The starting design is an antibody Fv, with a heavy chain (HC) and a light chain (LC), modelled against the phosphocarrier protein HPr from Aquisphaera.

Target: METRVDADAECPAPVARREVTIVNAYGLHMRPSTRFVKLAGTFRSDVWVDFRGARANGKSLLEMTCLGAEHGTSLEIEAKGPDAEQAVAALAELVAAGFHMDDENS

Starting design: VH: QVQLQQPGAELVKPGTSMKLSCKASGYTSKYYLMHWVKQRPGQGLEWIGMIFPLVDNIKYNENFKSKATLTVDKSSSTAYMQFSSLTSEDSAVYYCVREEIDLDFSPNRIEYWGQGTTLTVSS VL: DIVLTQSPASLAVSLGQRATISCRASESVSDELDDHLHWYQQKPGQPPKLLIFRASKLQSGIPVRFSGSGSRTDFTLTINPVEADDVATYYCHQDFSDPSTFGSGTKLEIK

The predicted pose of the binder on its target:
């Protein structure tokens, strides 16, 4: 009997993707980026964020801040690893909540 | 201030299953990890695993993966660790530990420890 | 698993003197942002109490006579001056890599 769970077979690491929209007034500046990076760091999966052709390591504060995404623009969150679905779910919720930047409502 | 309430002691027979509880009271954030830690008498501390209840992400120490199951009942703010088939090697103090995820590089690490449950597995 | 080796296993220090406790990690527990090494104090019948987090940051409510230093694989907890209330067991802890692990402990006594 041959199965894909034999020692000789291995499934690819899970990948998850989610498109999200920036809803806080000042966009992806230092504080939102910090919150994103810190939450992403609790997951084993690799995390990336794509914005207008640029790709940032979602666990790198510098790279995330450098994306410069503005209010009303969209990002794509991608995660790869054993907790990829959980990672994108948590991060998408954070973005949809405006990174909890309550003083940025316009 | 969060407070974690654990039963002080449990005495059980070998071969049984049981569920240890850890009830949180006070202000709570949804961005937290709940850890469990074992300490045998006169010995050091072992991390059992953790759960991130927001997304039901669970990690286990490999040594405990077949022994323990972690869950959280969000409606009662109670974390549980369920043992499969207890042995005398499971006799220890078990702590629950709530770690707030530091989203802002806070000047303090925010963590809360339960007082521990002393589990005795004896005939 | 990352093994944390503490030394000494026990030490006796006169009141008012300095105590130094070492923790060596089998692999680096530091990344570009932080040192993921923490120090705890535990007294009999009590849970561990956080003293120092991220190698060198003093937790709120902990006296300034506690300090931590080190990075990567070599870390030190210093208690200066030692007071009677410091009789306890001290543990280092890393949460850089799963599973998180604790050192074997250092028992501090007053002589």
């Amino acid at each position: 009997m041959e199965t894909r769970v034999d020692a000789d077979a291995e499934c690819p690491a899970p990948v998850a993707r989610r498109e999200v929209t920036i809803v806080n007034a000042y966009g992806l500046h230092m504080r939102p980026s910090t919150r994103f990076v810190k939450l992403a760091g609790t997951f084993r999966s690799d995390v990336w964020v794509d914005f207008r052709g640029a790709r940032a390591n979602g666990k790198s504060l510098l790279e995330m801040t450098c994306l410069g995404a503005e209010h009303g623009t969209s990002l794509e969150i991608e995660a790869k690893g054993p907790d990829a679905e959980q990672a994108v779910a948590a991060l998408a919720e954070l973005v949809a909540a405006g990174f909890h930047m309550d003083d940025e409502n316009s | 201030q969060v407070q974690l309430q654990q039963p002080g002691a449990e005495l059980v027979k070998p071969g049984t299953s049981m569920k240890l509880s850890c009830k949180a009271s006070g202000y709570t954030s949804k961005y937290y990890l709940m850890h469990w830690v074992k300490q045998r008498p006169g010995q050091g501390l072992e991390w059992i695993g953790m759960i991130f209840p927001l997304v039901d992400n669970i990690k286990y120490n490999e040594n405990f993966k077949s022994k323990a199951t972690l869950t959280v009942d969000k409606s009662s703010s109670t974390a549980y660790m369920q043992f499969s088939s207890l042995t005398s090697e499971d006799s220890a103090v078990y702590y629950c530990v709530r770690e707030e995820i530091d989203l802002d590089f806070s000047p303090n690490r925010i963590e809360y420890w339960g007082q521990g449950t002393t589990l005795t597995v004896s005939s | 698993d990352i093994v944390l080796t503490q030394s000494p296993a026990s030490l006796a220090v006169s009141l008012g003197q300095r105590a130094t406790i070492s923790c060596r990690a089998s692999e680096s527990v530091s990344d570009e942002l932080d040192d993921h090494l923490h120090w705890y104090q535990q007294k009999p019948g009590q849970p561990p109490k956080l003293l120092i987090f991220r190698a060198s940051k003093l937790q709120s409510g902990i006296p300034v006579r506690f300090s931590g230093s080190g990075s990567r694989t070599d870390f030190t907890l210093t208690i200066n001056p030692v007071e009677a209330d410091d009789v306890a067991t001290y543990y280092c802890h890393q949460d850089f890599s799963d599973p998180s692990t604790f050192g074997s402990g250092t028992k501090l006594e007053i002589k």

Residues are numbered sequentially along each chain, not by an antibody scheme. The HC makes most of the contacts. CDR-H1 and CDR-H2 cover a largely nonpolar patch around HPr L39, F43, A89 and A90, while CDR-H3 lies along the helix running through HPr T34, R35, K38 and T42. Salt bridges join HC K30 to HPr E93, HC D104 to HPr R35, and LC D98 to HPr R44.

All structures and binding effects here are computed, not measured. Each candidate is compared with the parent, the best design so far, and its replacements are kept only if it scores higher.

Q: What does HC D102K do in CDR-H3?

A: It is predicted to weaken binding. Both side chains only graze HPr K38, but nearby HC D104 loses its salt bridge to HPr R35. A positive charge may sit poorly beside this basic helix.

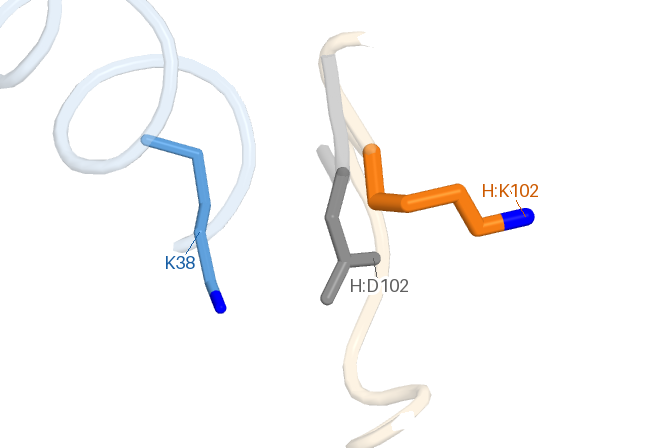
HC D102K near HPr K38, with the old side chain gray, the new one orange and the target blue. Only one of the repeated predictions is pictured each time, with dashes for its possible hydrogen bonds; the text follows the consensus of the predictions, so the two can differ.

Q: How does HC N57Q, in CDR-H2, fare?

A: It is predicted to boost binding and becomes the parent. Glutamine keeps asparagine's hydrogen bond to HPr D83 and its packing against Q86, while LC D95 gains a backbone hydrogen bond to HPr R44. The longer side chain may let the Fv settle more comfortably.

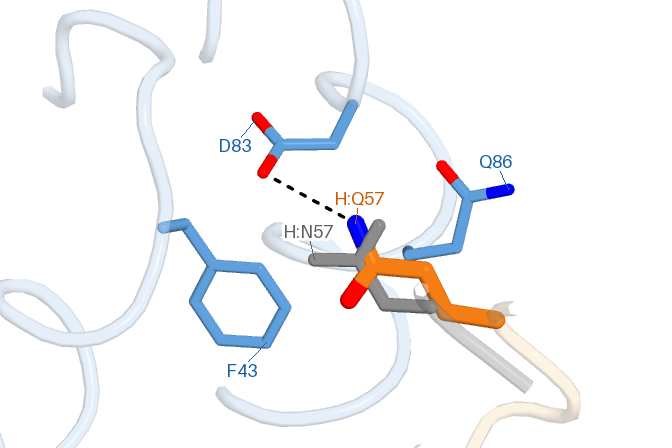
HC N57Q with HPr F43, D83 and Q86.

Q: What follows from HC L103P in CDR-H3?

A: The candidate scores far below the parent. Leucine rests against HPr R35 and L39, whereas the proline variant cannot be placed reliably. Proline has less reach and restricts the backbone, so it probably costs both packing and loop shape.

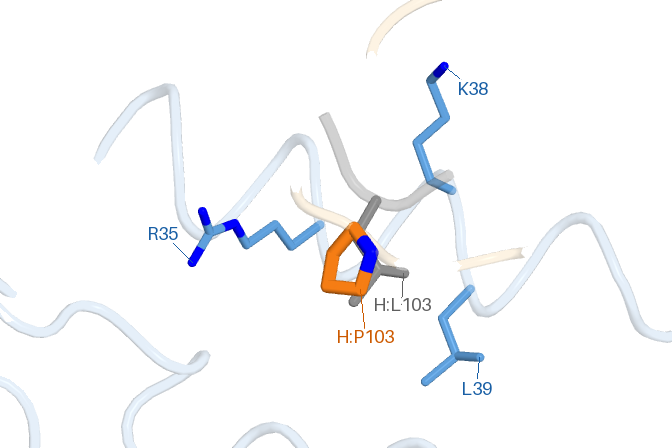
HC L103P laid onto the parent's pose, with HPr R35, K38 and L39.

Q: And HC V55T in CDR-H2?

A: This is predicted to be severely damaging. Valine nestles against HPr Q86, A89 and A90; with threonine, the binding position becomes uncertain. The two are nearly the same shape, which suggests that a hydroxyl is unwelcome against these alanines.

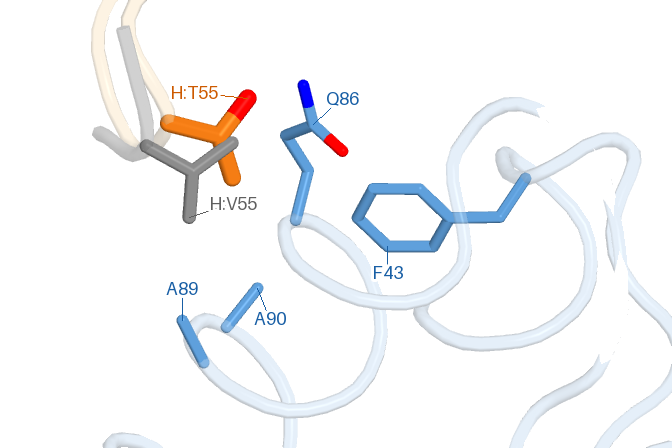
HC V55T with HPr F43, Q86, A89 and A90.

Q: What is the effect of HC K59Q in CDR-H2?

A: It is predicted to diminish binding greatly. Lysine lies near the like charge of HPr R44, so neutralizing it might seem helpful. Instead, the Fv shifts and glutamine lands against HPr Y26. The contacts do not explain the move.

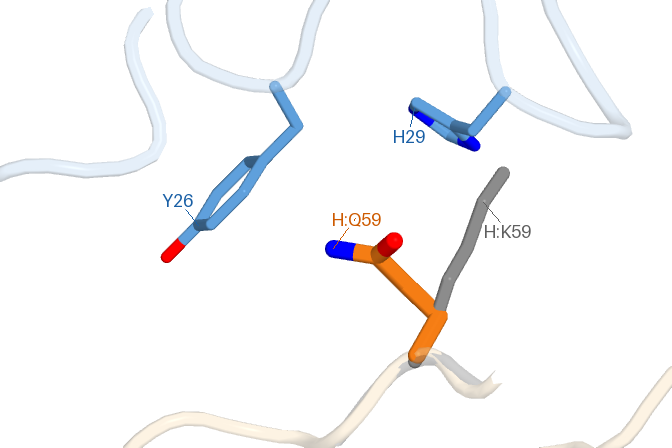
HC K59Q with HPr Y26 and H29, the old binder laid onto the new pose.

Q: How does HC Y31H/F52R/L103Q/S106D compare?

A: It is predicted to bind far more weakly. HC H31 still meets HPr L39 but lacks tyrosine's packing and hydrogen bond with HPr H100. HC R52 hydrogen-bonds to HPr T42, yet HC positions 52, 101 and 103 all stop packing against HPr L39. HC D106 merely brushes HPr K38. Uncovering L39 is a plausible cost, though no single replacement can be blamed.

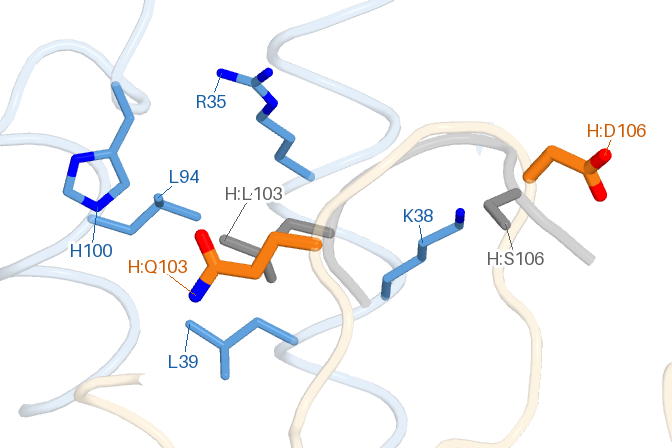
HC L103Q/S106D with HPr R35, K38, L39, L94 and H100.

Q: What happens with HC Q57P?

A: Predicted binding weakens sharply. Glutamine engages HPr D83 and Q86, but the proline variant finds no dependable placement. Proline cannot donate a hydrogen bond and may also distort CDR-H2.

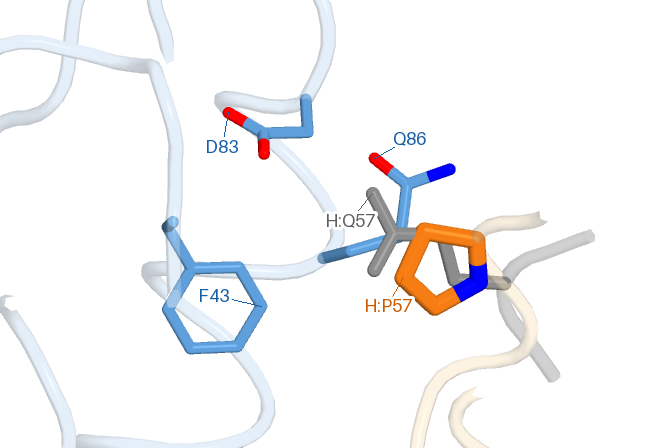
HC Q57P with HPr F43, D83 and Q86.

Q: What about HC Y31S in CDR-H1?

A: It scores far below the parent. Tyrosine spans HPr L39 and H100 and hydrogen-bonds to the histidine; with serine, the complex is no longer modelled with confidence. Serine keeps a hydroxyl but presumably lacks the reach and ring surface needed.

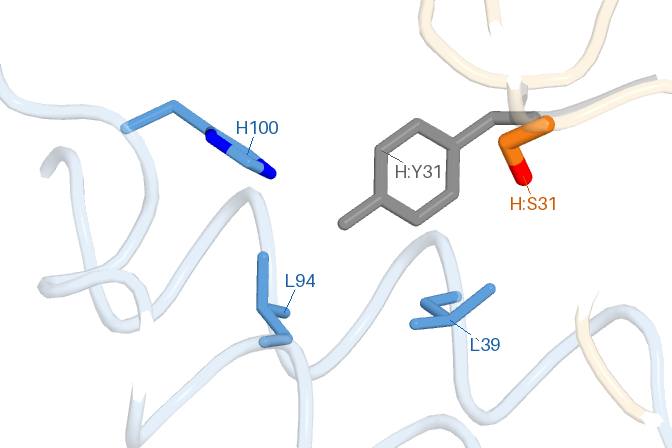
HC Y31S laid onto the parent's pose, with HPr L39, L94 and H100.

Q: Where does HC D104L, in CDR-H3, leave the design?

A: It is predicted to be highly damaging. The salt bridge to HPr R35 gives way to glancing contact with R35 and K38. HC L103 gains a backbone hydrogen bond to HPr R35, apparently a poor substitute for the charge pair.

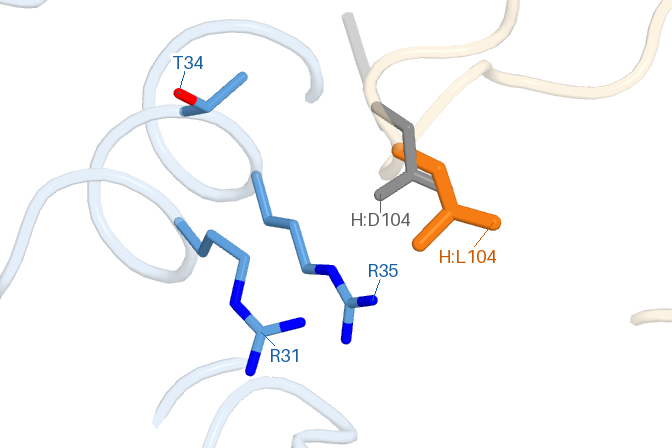
HC D104L with HPr R31, T34 and R35.

Q: How does HC V55W fare?

A: Binding is predicted to weaken greatly. Valine's fit against HPr Q86, A89 and A90 gives way to an uncertain placement. Tryptophan is probably too bulky here, so with the threonine result, this site seems to want a side chain both small and nonpolar.

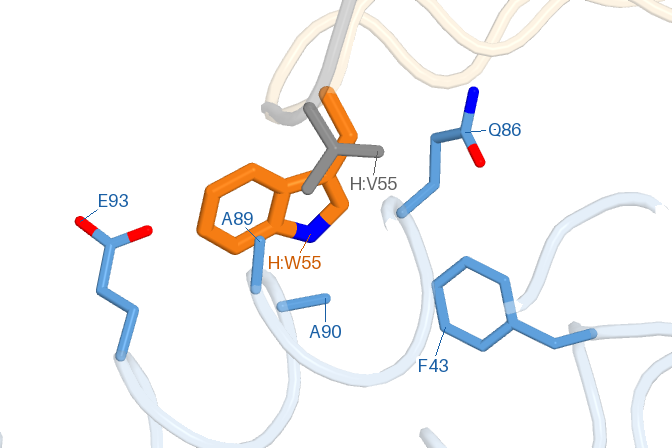
HC V55W with HPr F43, Q86, A89, A90 and E93.

Q: What does HC D102Q do?

A: It is predicted to be advantageous and is carried forward. In the current parent, aspartate forms a salt bridge with HPr K38, which glutamine only skims. The contacts do not explain the gain, and they show that a modelled salt bridge need not be worth keeping.

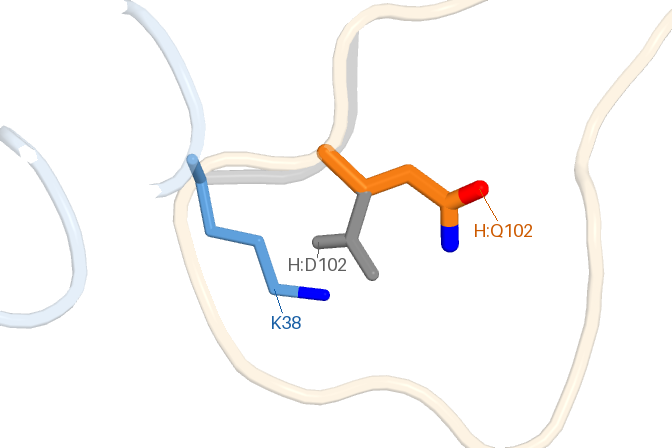
HC D102Q with HPr K38.

Q: What comes of HC Q57N/I101L/F105D together with LC S97V?

A: The candidate scores far below the parent. HC N57 retains the hydrogen bond to HPr D83, but HC L101 loosens from HPr L39 and T42, and HC D105 gives up phenylalanine's packing against HPr T34, K38 and L61. LC V97 has no lasting contact, and the LC D95 bond to HPr R44 disappears. New LC contacts with HPr L61 seem unable to offset the looser CDR-H3, though the individual effects cannot be separated.

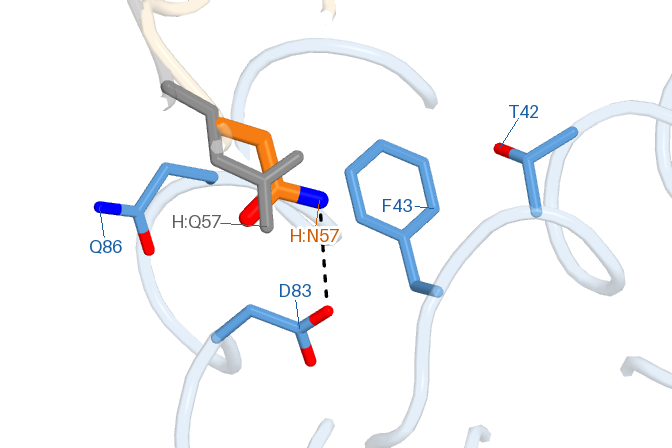
HC Q57N with HPr T42, F43, D83 and Q86.

Q: And HC Q102Y?

A: It is predicted to diminish binding. Tyrosine, like glutamine, hardly reaches HPr K38, while HC V55 loses contact with HPr A89 and HC F105 with HPr L61. The ring may disturb the fit indirectly.

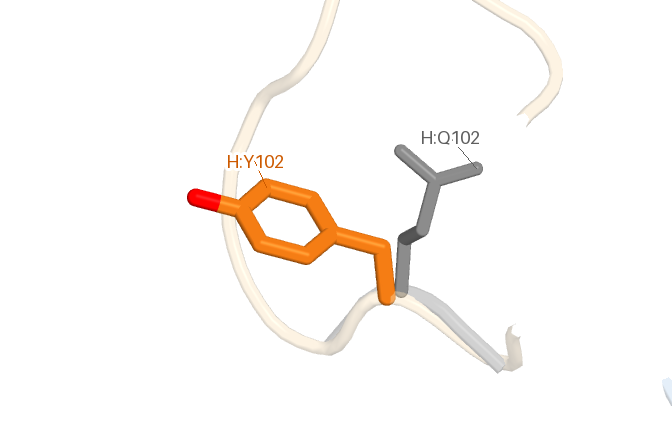
HC Q102Y, with no target residue close enough to be drawn.

Q: How does HC Q57L/K59R/I101V/F105I compare?

A: It is predicted to bind more tightly and becomes the parent. HC L57 trades the hydrogen bond to HPr D83 for packing across F43, D83 and Q86. HC R59 forms a salt bridge with that same D83, hydrogen-bonds to the HPr T42 backbone and lies against HPr R44 despite their like charges. The smaller HC V101 and I105 keep only HPr T42 and T34, respectively. At HPr R44, LC D98 gains packing and LC F96 loses a backbone hydrogen bond. The richer CDR-H2 contacts may drive the gain, but the credit belongs to the set.

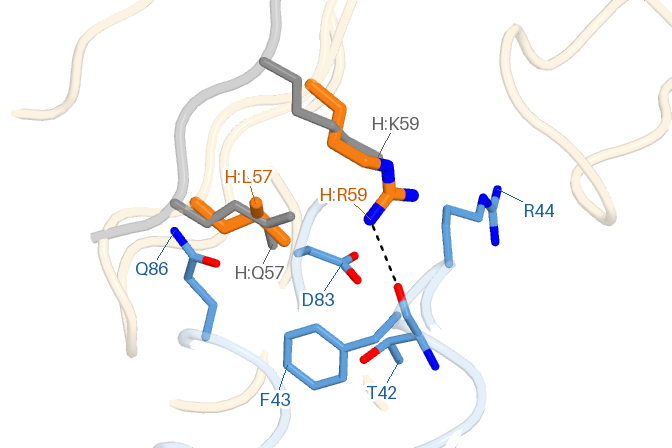
HC Q57L/K59R with HPr T42, F43, R44, D83 and Q86.

Q: What is the effect of HC L54Y/V55N with LC E32L/F96Y?

A: Together they are predicted to be very damaging. HC Y54 adds packing against HPr A90 and a hydrogen bond to E93, but HC N55 loses valine's hold on HPr A89 and A90, and HC Y31 stops packing against HPr H100. Neither LC replacement makes a firm contact. A polar residue at HC 55 is a likely culprit, given V55T, though it is not isolated here.

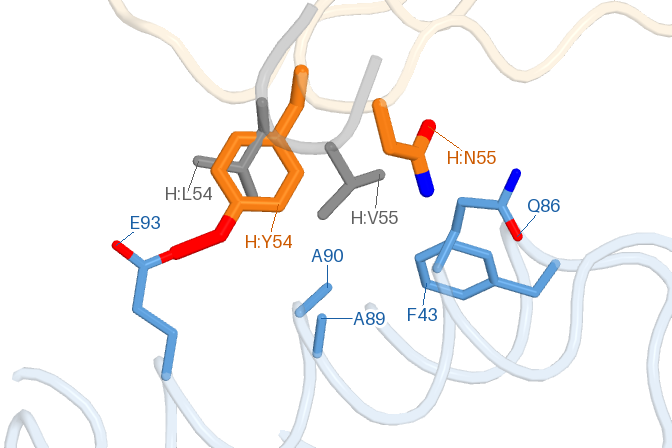
HC V55N/L54Y with HPr F43, Q86, A89, A90 and E93.

Q: What follows from HC L54K/L103D/I105W with LC E32D?

A: Predicted binding falls steeply. HC K54 gains a salt bridge to HPr E93 while HC K30 loses its own. HC D103 exchanges packing against HPr R35 and L39 for a backbone hydrogen bond to K38, HC W105 lies against HPr R31 instead of T34, and LC D32 stays clear of the target. HC V55 also slips off HPr Q86 and A89. Lost nonpolar packing plausibly outweighs the new contacts.

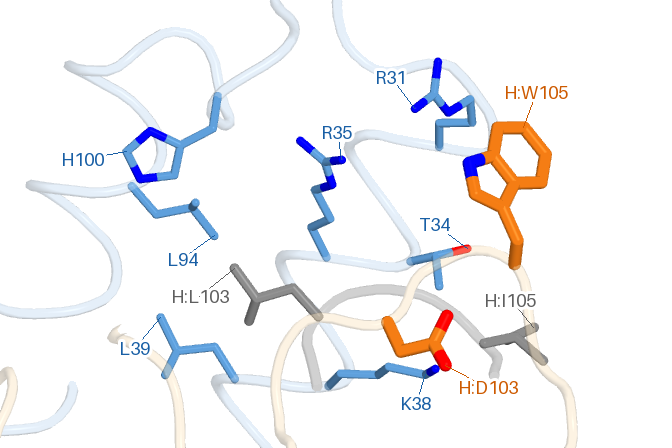
HC L103D/I105W with HPr R31, T34, R35, K38, L39, L94 and H100.

The best design overall carries HC N57L/K59R/I101V/D102Q/F105I, with the LC unchanged. It scores far above the start, and its interface is predicted with confidence.

Final design: VH: QVQLQQPGAELVKPGTSMKLSCKASGYTSKYYLMHWVKQRPGQGLEWIGMIFPLVDLIRYNENFKSKATLTVDKSSSTAYMQFSSLTSEDSAVYYCVREEVQLDISPNRIEYWGQGTTLTVSS VL: DIVLTQSPASLAVSLGQRATISCRASESVSDELDDHLHWYQQKPGQPPKLLIFRASKLQSGIPVRFSGSGSRTDFTLTINPVEADDVATYYCHQDFSDPSTFGSGTKLEIK

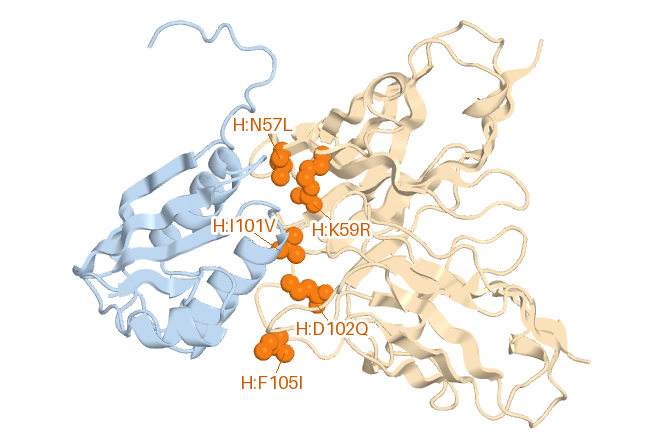
The final complex, with HPr pale blue, the Fv pale orange and side chains that differ from the start as orange spheres.

The predictions favor a binder that covers HPr's nonpolar patch closely: tyrosine at HC 31 against HPr L39 and H100, phenylalanine at HC 52 over HPr L39 and F43, a small nonpolar valine at HC 55 against HPr A89 and A90, and leucine at HC 103 against HPr R35 and L39. Around the patch, they favor aspartate at HC 104 for HPr R35 and glutamine at HC 102. The best design also keeps HC K30 paired with HPr E93 and LC D98 with HPr R44. HC L57 and R59 beside HPr D83, with V101 and I105 along the helix, are supported only as a group.

The predictions argue against proline at HC 57 or 103, polarity or bulk at HC 55, a small residue at HC 31, glutamine at HC 59, lysine or tyrosine at HC 102, and removing the charge at HC 104. They also discourage adding polar contacts at the expense of packing on HPr L39, A89 and A90.